User: The target is a DUF7674 domain-containing protein from Promicromonospora citrea, possibly a single domain of it: MNSAERTVVDLVREIPYFEDVLLAHSFAPDVVLPHVFFSLVLEEVMADFNSSANSFDRAALFAFLERCLAGRQEEVVEVVTTSFIDDLPWPGQEGEEIVDELPPLLAEEYRRSHSTG

The starting design is a 64-residue minibinder: MSEEEEEEEKMLKSIKERFPEYSAMVMILLYRLRNNDLDEEIREKAMRFIEFMIEKMERLLKQL

Here is the predicted structure of the unmutated complex.
Amino acid sequence: MNSAERTVVDLVREIPYFEDVLLAHSFAPDVVLPHVFFSLVLEEVMADFNSSANSFDRAALFAFLERCLAGRQEEVVEVVTTSFIDDLPWPGQEGEEIVDELPPLLAEEYRRSHSTG
Amino acid sequence: MSEEEEEEEKMLKSIKERFPEYSAMVMILLYRLRNNDLDEEIREKAMRFIEFMIEKMERLLKQL
């Protein structure tokens, strides 16, 4: 199991709310698809944010992702960047206010990927 | 290697890693929907995930 796959398992362990996301796309018990997983996490986060449901601890999720970036493992940084951060709303799109909740490393990466244009 | 070539190589590597995952997920969910292998509640969620994965694949293709 590579570091990105291990990170998925660690996230579900720390934030059990996302266990259903892992189970929904894992038809074989030992298959983990990190890019799918983090993409679906983003979808759940934005749906929850836009509906104000407050179904899980969003600050804990962002703290977890911040640690992923701080760890600087290439595979982990790549999946968090490409499958979560890059797909956050652009300025002017629905839910852009969630960007105000990002810790420093996530915020820096958001600005890097959303700065051109 | 120039800065532009490094960025292009990184983008192509990322597409090569992501596209098969999105495609695999779509195929698995379509198979389960066709076989009526999901209850009604999960069935609606599966359709939403398929649409989302297709959007992700379309965005990747536009980068090529």

Where does it sit?

Reply: Its two helices cover a mostly helical site. The target offers a largely nonpolar surface, including Phe27, Leu33, His35, Val36 and Leu40, bordered by the acidic Asp20, Glu43, Glu78 and Asp87. Structures and outcomes alike come from a prediction model, with nothing measured in a lab.

User: What does Arg18Phe/Glu21Gln do to the binder?

Reply: The modelled interface deteriorates sharply. Binder Arg18 originally lies against target His35 and Thr82, hydrogen-bonding to the Thr82 backbone, while binder Glu21 bonds to the backbone of target His35 and Val36. The variant cannot be placed reliably. Disturbing those bonds may be responsible, but this trial cannot separate the substitutions.

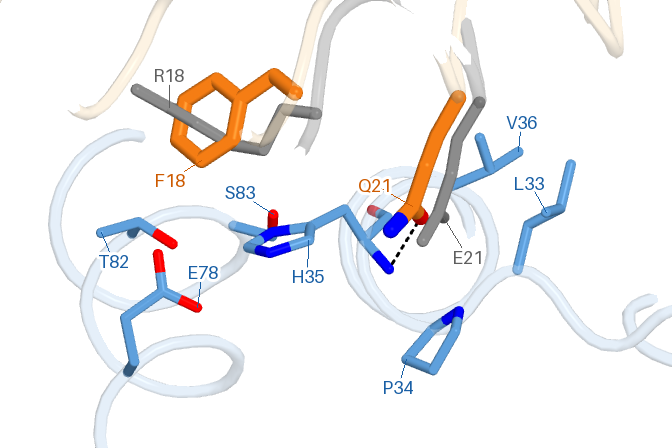
Arg18Phe/Glu21Gln near target His35, Val36 and Thr82, with old side chains gray, new ones orange and target residues blue. Here and below, any dashes link polar atoms that lie close in one sampled model; the description keeps to bonds found in a majority of the models.

User: What about Arg48Gln?

Reply: It is predicted to impair binding. In the starting design, binder Arg48 on the second helix forms salt bridges with target Glu43 and Glu44. Neutral glutamine gives up that charge pairing, which may matter in this particular design, though there is no dependable structure to check.

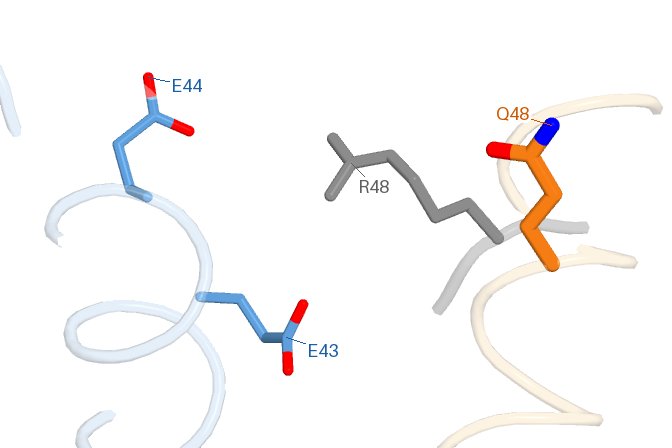
Arg48Gln beside target Glu43 and Glu44.

User: And Arg32Ala?

Reply: The modelled interface improves, making this the running best. Alanine on the first helix still touches target Phe27, so a long, charged side chain seems unnecessary beside that ring. Elsewhere, binder Phe49 gains contact with target Val36, and binder Arg48 loses its bridge to target Glu43.

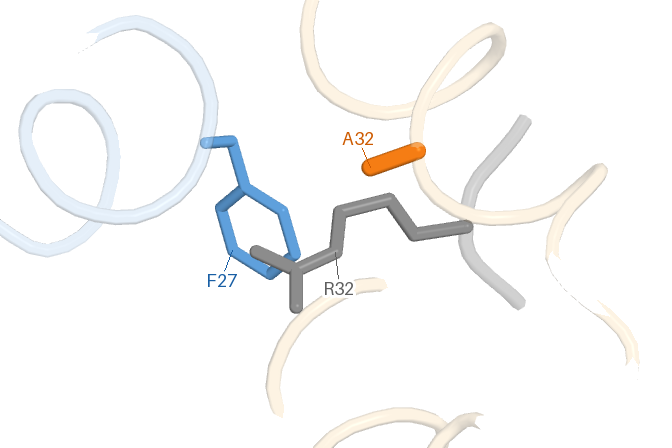
Arg32Ala beside target Phe27.

User: With Ala32 carried forward, how does Arg18Gln/Phe52His fare?

Reply: The design is less likely to bind, by the model. Binder Gln18 keeps contact with target His35 but loses the packing and backbone bond to Thr82. Binder His52 meets target Leu40 and Glu43 as phenylalanine does, and adds Ser39. Either the shorter reach at 18 or a more polar ring beside leucine could be the cost.

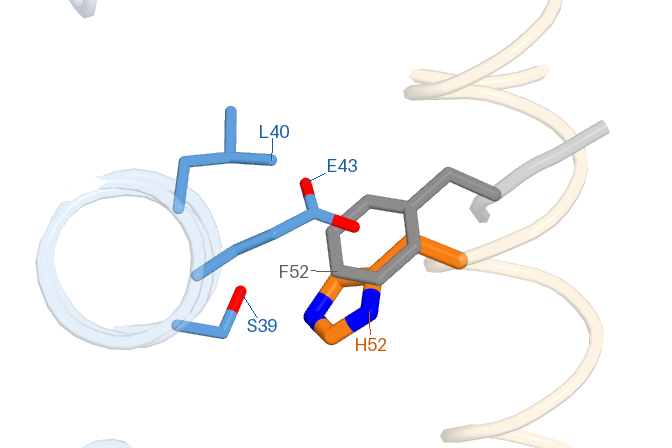
Phe52His among target Ser39, Leu40 and Glu43.

User: What happens with Glu21Leu/Leu38Glu?

Reply: Predicted binding is greatly impaired, and the model finds no convincing placement. Leucine's side chain cannot reproduce binder Glu21's hydrogen bonds to the backbone of target His35 and Val36. That is a plausible cause, although the new charge at binder loop position 38, which has no consistent target contact beforehand, may contribute.

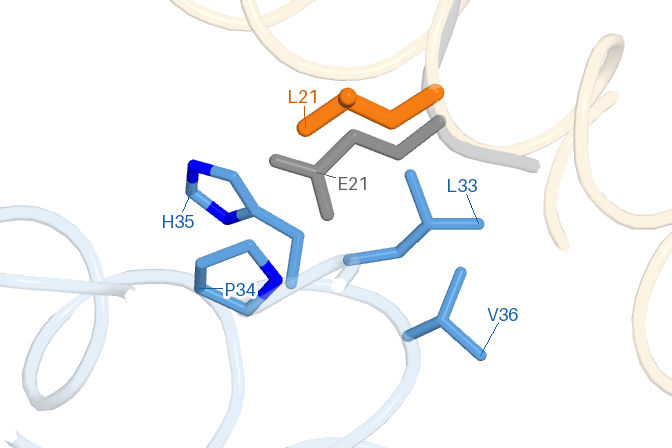
Glu21Leu, overlaid on the earlier design's pose, near target Leu33, His35 and Val36.

User: How about Glu17Trp/Ala24Ser?

Reply: The modelled interface deteriorates badly. Binder Glu17 sits near the like charge of target Glu78, whereas tryptophan rests against that residue and hydrogen-bonds to it. Binder position 24, previously without a stable contact, now grazes target Leu33. Binder Phe49 loses target Val36, but the local changes look favorable and do not explain so large a decline.

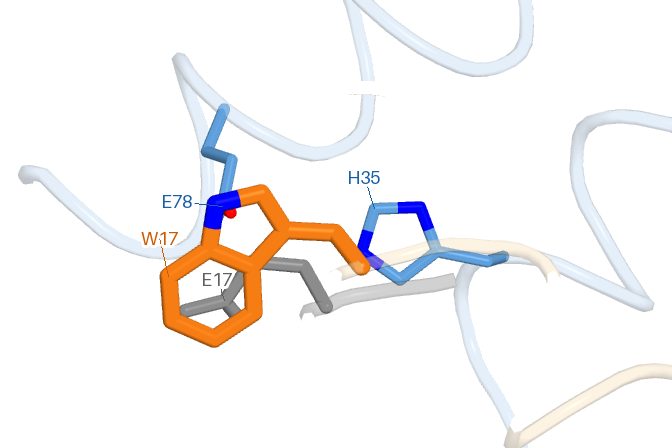
Glu17Trp near target His35 and Glu78.

User: What does Ala24Ile/Ala32Pro do?

Reply: It makes the design far less likely to bind, by the model, and leaves its position uncertain. Binder Ala32 normally touches target Phe27, and proline, lacking a backbone amide hydrogen, may distort the helix there. Branched isoleucine at binder position 24, where alanine has no regular partner, could also be at fault.

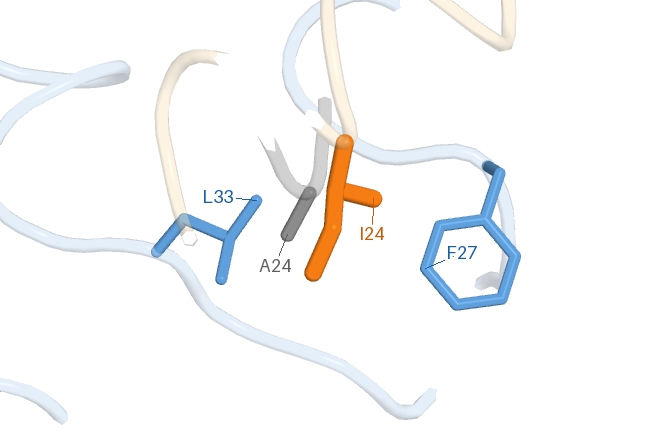
Ala24Ile near target Phe27 and Leu33.

User: And Met25Trp/Phe49Leu?

Reply: This pair is predicted to impair binding severely. Binder Met25 contacts target Ala24, Leu33 and Val36; tryptophan exchanges the Ala24 contact for target His25 and Leu40. Binder Phe49 spans target Leu23, Val36 and Leu40, while leucine only brushes Leu40. Redistributing bulk between the helices may spoil their fit over this nonpolar patch.

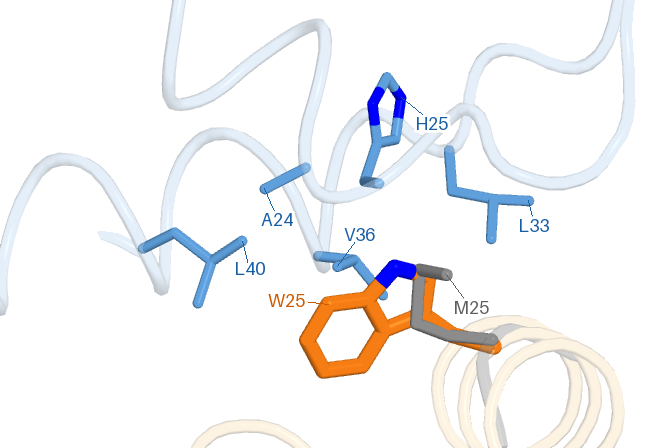
Met25Trp among target Ala24, His25, Leu33, Val36 and Leu40.

User: What comes of Lys16Ala/Lys56Arg?

Reply: The design is more likely to bind, by the model, and becomes the running best. Binder Arg56 retains lysine's salt bridge to target Asp87, and position 16 has no lasting target contact either way. Binder Ala24, Ile28 and Leu29 gain packing, while other contacts disappear, including binder Arg18's bond to target Thr82. Arginine may pair better with the carboxylate, or alanine may steady the first helix.

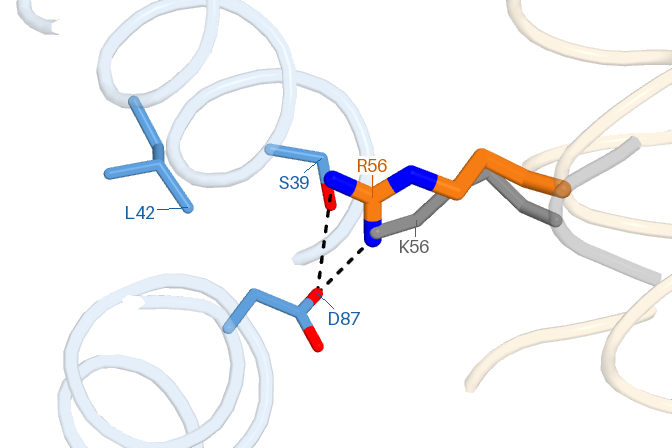
Lys56Arg near target Ser39, Leu42 and Asp87.

User: On that background, what about Leu38Ala/Lys45Ser?

Reply: The modelled interface deteriorates steeply, with no trustworthy arrangement of the chains. In the running best, binder Leu38 touches target Phe27, and binder Lys45 forms a salt bridge with target Asp20 while leaning on Leu23. Shortening both side chains probably removes that support.

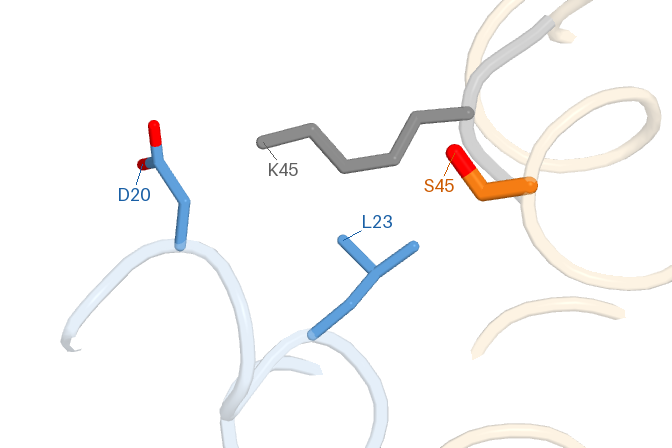
Lys45Ser, overlaid on the earlier design's pose, beside target Asp20 and Leu23.

User: How does Glu21Tyr/Ala46Met turn out?

Reply: By the model, binding becomes much less likely, and no clear pose emerges. Tyrosine probably cannot fit where binder Glu21's carboxylate meets the backbone of target His35 and Val36. Binder Ala46 only skims target Leu23, and a larger methionine might also crowd that spot.

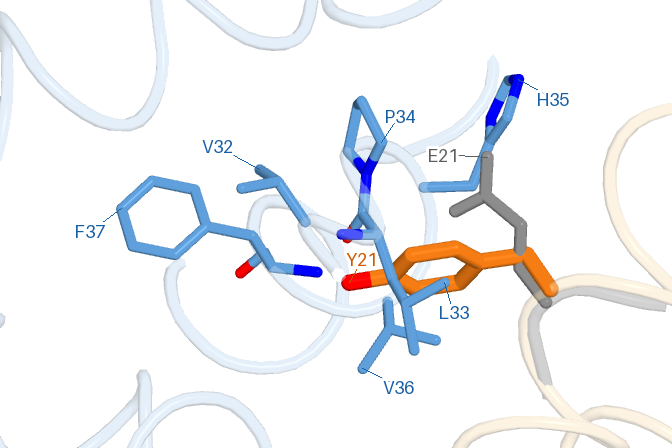
Glu21Tyr, overlaid on the earlier design's pose, near target Leu33, His35 and Val36.

User: What about Met25Ala alone?

Reply: Predicted binding is about unchanged, so the running best keeps methionine. Binder Ala25 still touches target Val36 but loses target Ala24, and neighboring contacts with target His35 and Leu33 drop away. The full length of methionine appears dispensable.

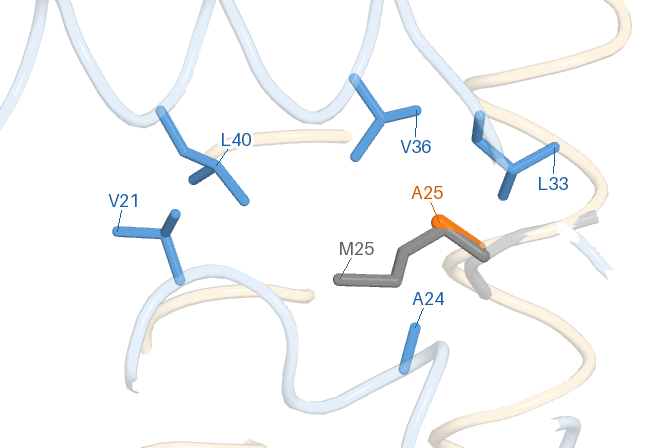
Met25Ala near target Ala24, Leu33 and Val36.

User: And Phe49Ile/Arg59Phe?

Reply: The pair is predicted to improve binding, and both substitutions join the running best. Binder Phe49 here touches target Val21, Leu23 and Leu40, whereas isoleucine keeps only Leu40. Binder Phe59 gives up arginine's salt bridge to target Asp87 without finding another partner. Binder Met25 regains target Leu33, perhaps reflecting better seating, but the contacts, mostly losses, do not readily explain the gain.

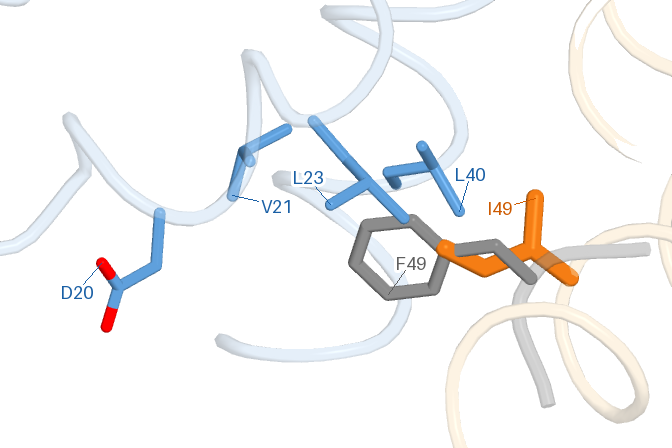
Phe49Ile near target Val21, Leu23 and Leu40.

User: What does Glu21Gln/Ala24Met do?

Reply: The modelled interface holds about level, and the running best stands. Binder Gln21 keeps its packing and the backbone bond to target His35, losing the bond to Val36. Binder Met24 touches target Leu33 just as alanine does. Glutamine is therefore tolerated here, which casts suspicion on Arg18Phe in the first trial, although the backgrounds differ.

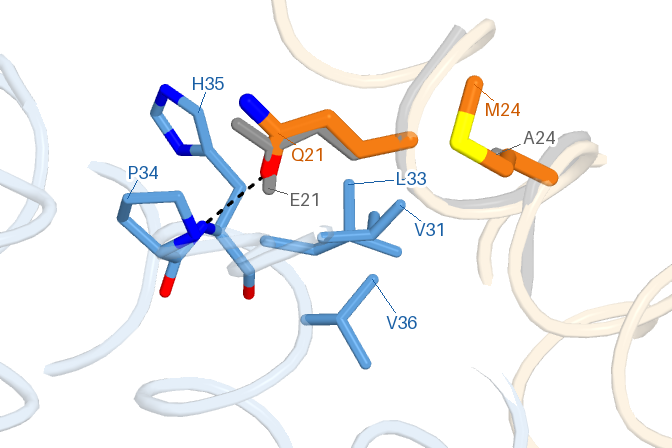
Glu21Gln/Ala24Met near target Leu33, His35 and Val36.

User: How about Glu17Asp/Arg48Glu?

Reply: The design is about as likely to bind, by the model, and neither substitution is kept. Binder Asp17 adds contact with target His35 but remains near the negative Glu78. Binder Arg48 has no persistent target contact by now, nor does glutamate. That may be why charge reversal is tolerated here while Arg48Gln hurts the starting design.

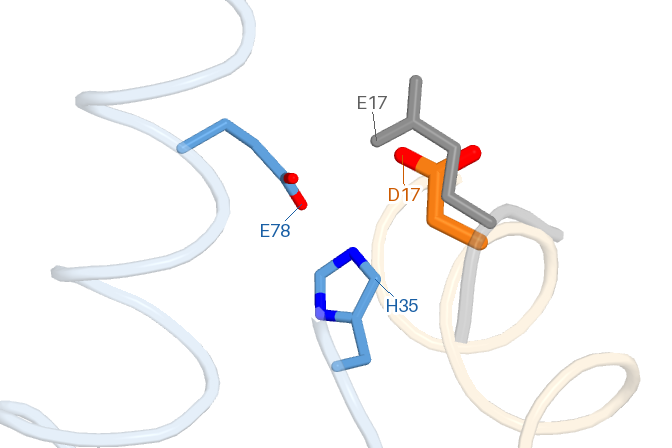
Glu17Asp beside target His35 and Glu78.

User: And Asn36Phe/Met53Tyr?

Reply: The modelled interface deteriorates greatly. Binder Phe36 settles against target Phe27, which asparagine hardly reaches. Binder Met53 touches target Val36; tyrosine extends to Ser39 and Leu40, hydrogen-bonding to Ser39 and the Val36 backbone. However, binder Met25, Lys45 and Phe52 lose their respective contacts with target Leu33, Asp20 and Ser39. The added bulk may displace neighbors, though neither substitution is tested alone.

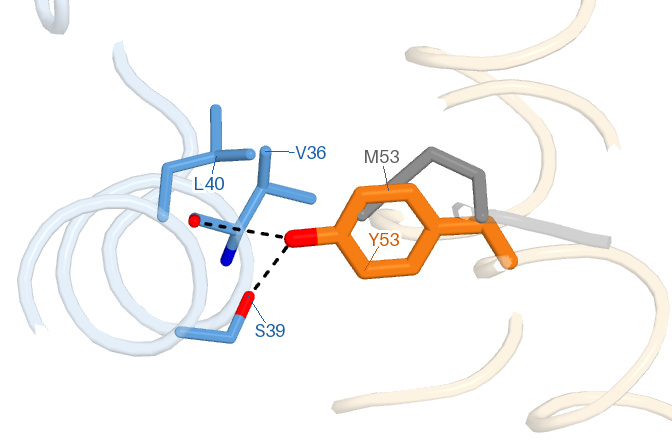
Met53Tyr among target Val36, Ser39 and Leu40.

User: Which design is best overall?

Reply: The one carrying Lys16Ala/Arg32Ala/Phe49Ile/Lys56Arg/Arg59Phe. Its interface is confidently predicted, and by the model it is far more likely to bind than the starting design: MSEEEEEEEKMLKSIAERFPEYSAMVMILLYALRNNDLDEEIREKAMRIIEFMIERMEFLLKQL

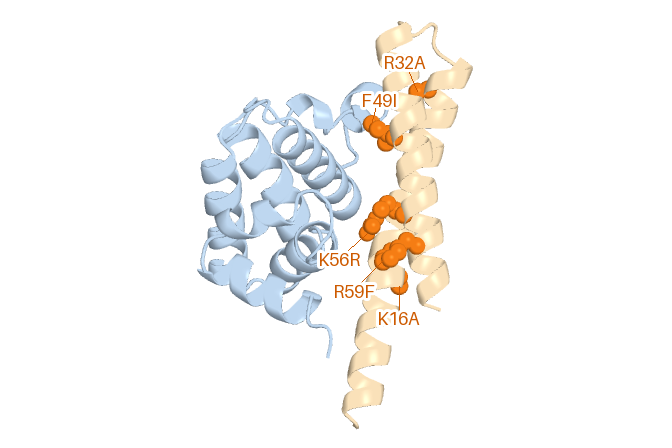
The final complex, with the target pale blue, the binder pale orange and side chains that differ from the start as orange spheres.

User: What does this target want from a binder?

Reply: On the binder's first helix, the predictions favor glutamate, or possibly glutamine, at 21 to hydrogen-bond with the target backbone around His35. Nearby, they retain binder Arg18 against target His35 and Thr82, and binder Tyr22 against target His35 and Val36. Target Phe27 is met by nonpolar binder residues, namely Leu29, Leu38 and a small Ala32, the only improvement isolated to one substitution.

On the second helix, the predictions favor hydrophobic Ile49, Phe52 and Met53 over target Val36 and Leu40, with binder Lys45 reaching the backbone of target Asp20 and binder Arg56 pairing with target Asp87. Binder position 25 tolerates alanine, and the charge at 48 seems to matter only in some backgrounds.

The warnings come from paired substitutions, so they are tentative. The predictions disfavor binders with leucine or tyrosine at 21, a replacement for Arg18, proline at 32, shortened side chains at 38 and 45, or large aromatics at 17, 25 or 53, even when those rings add contacts.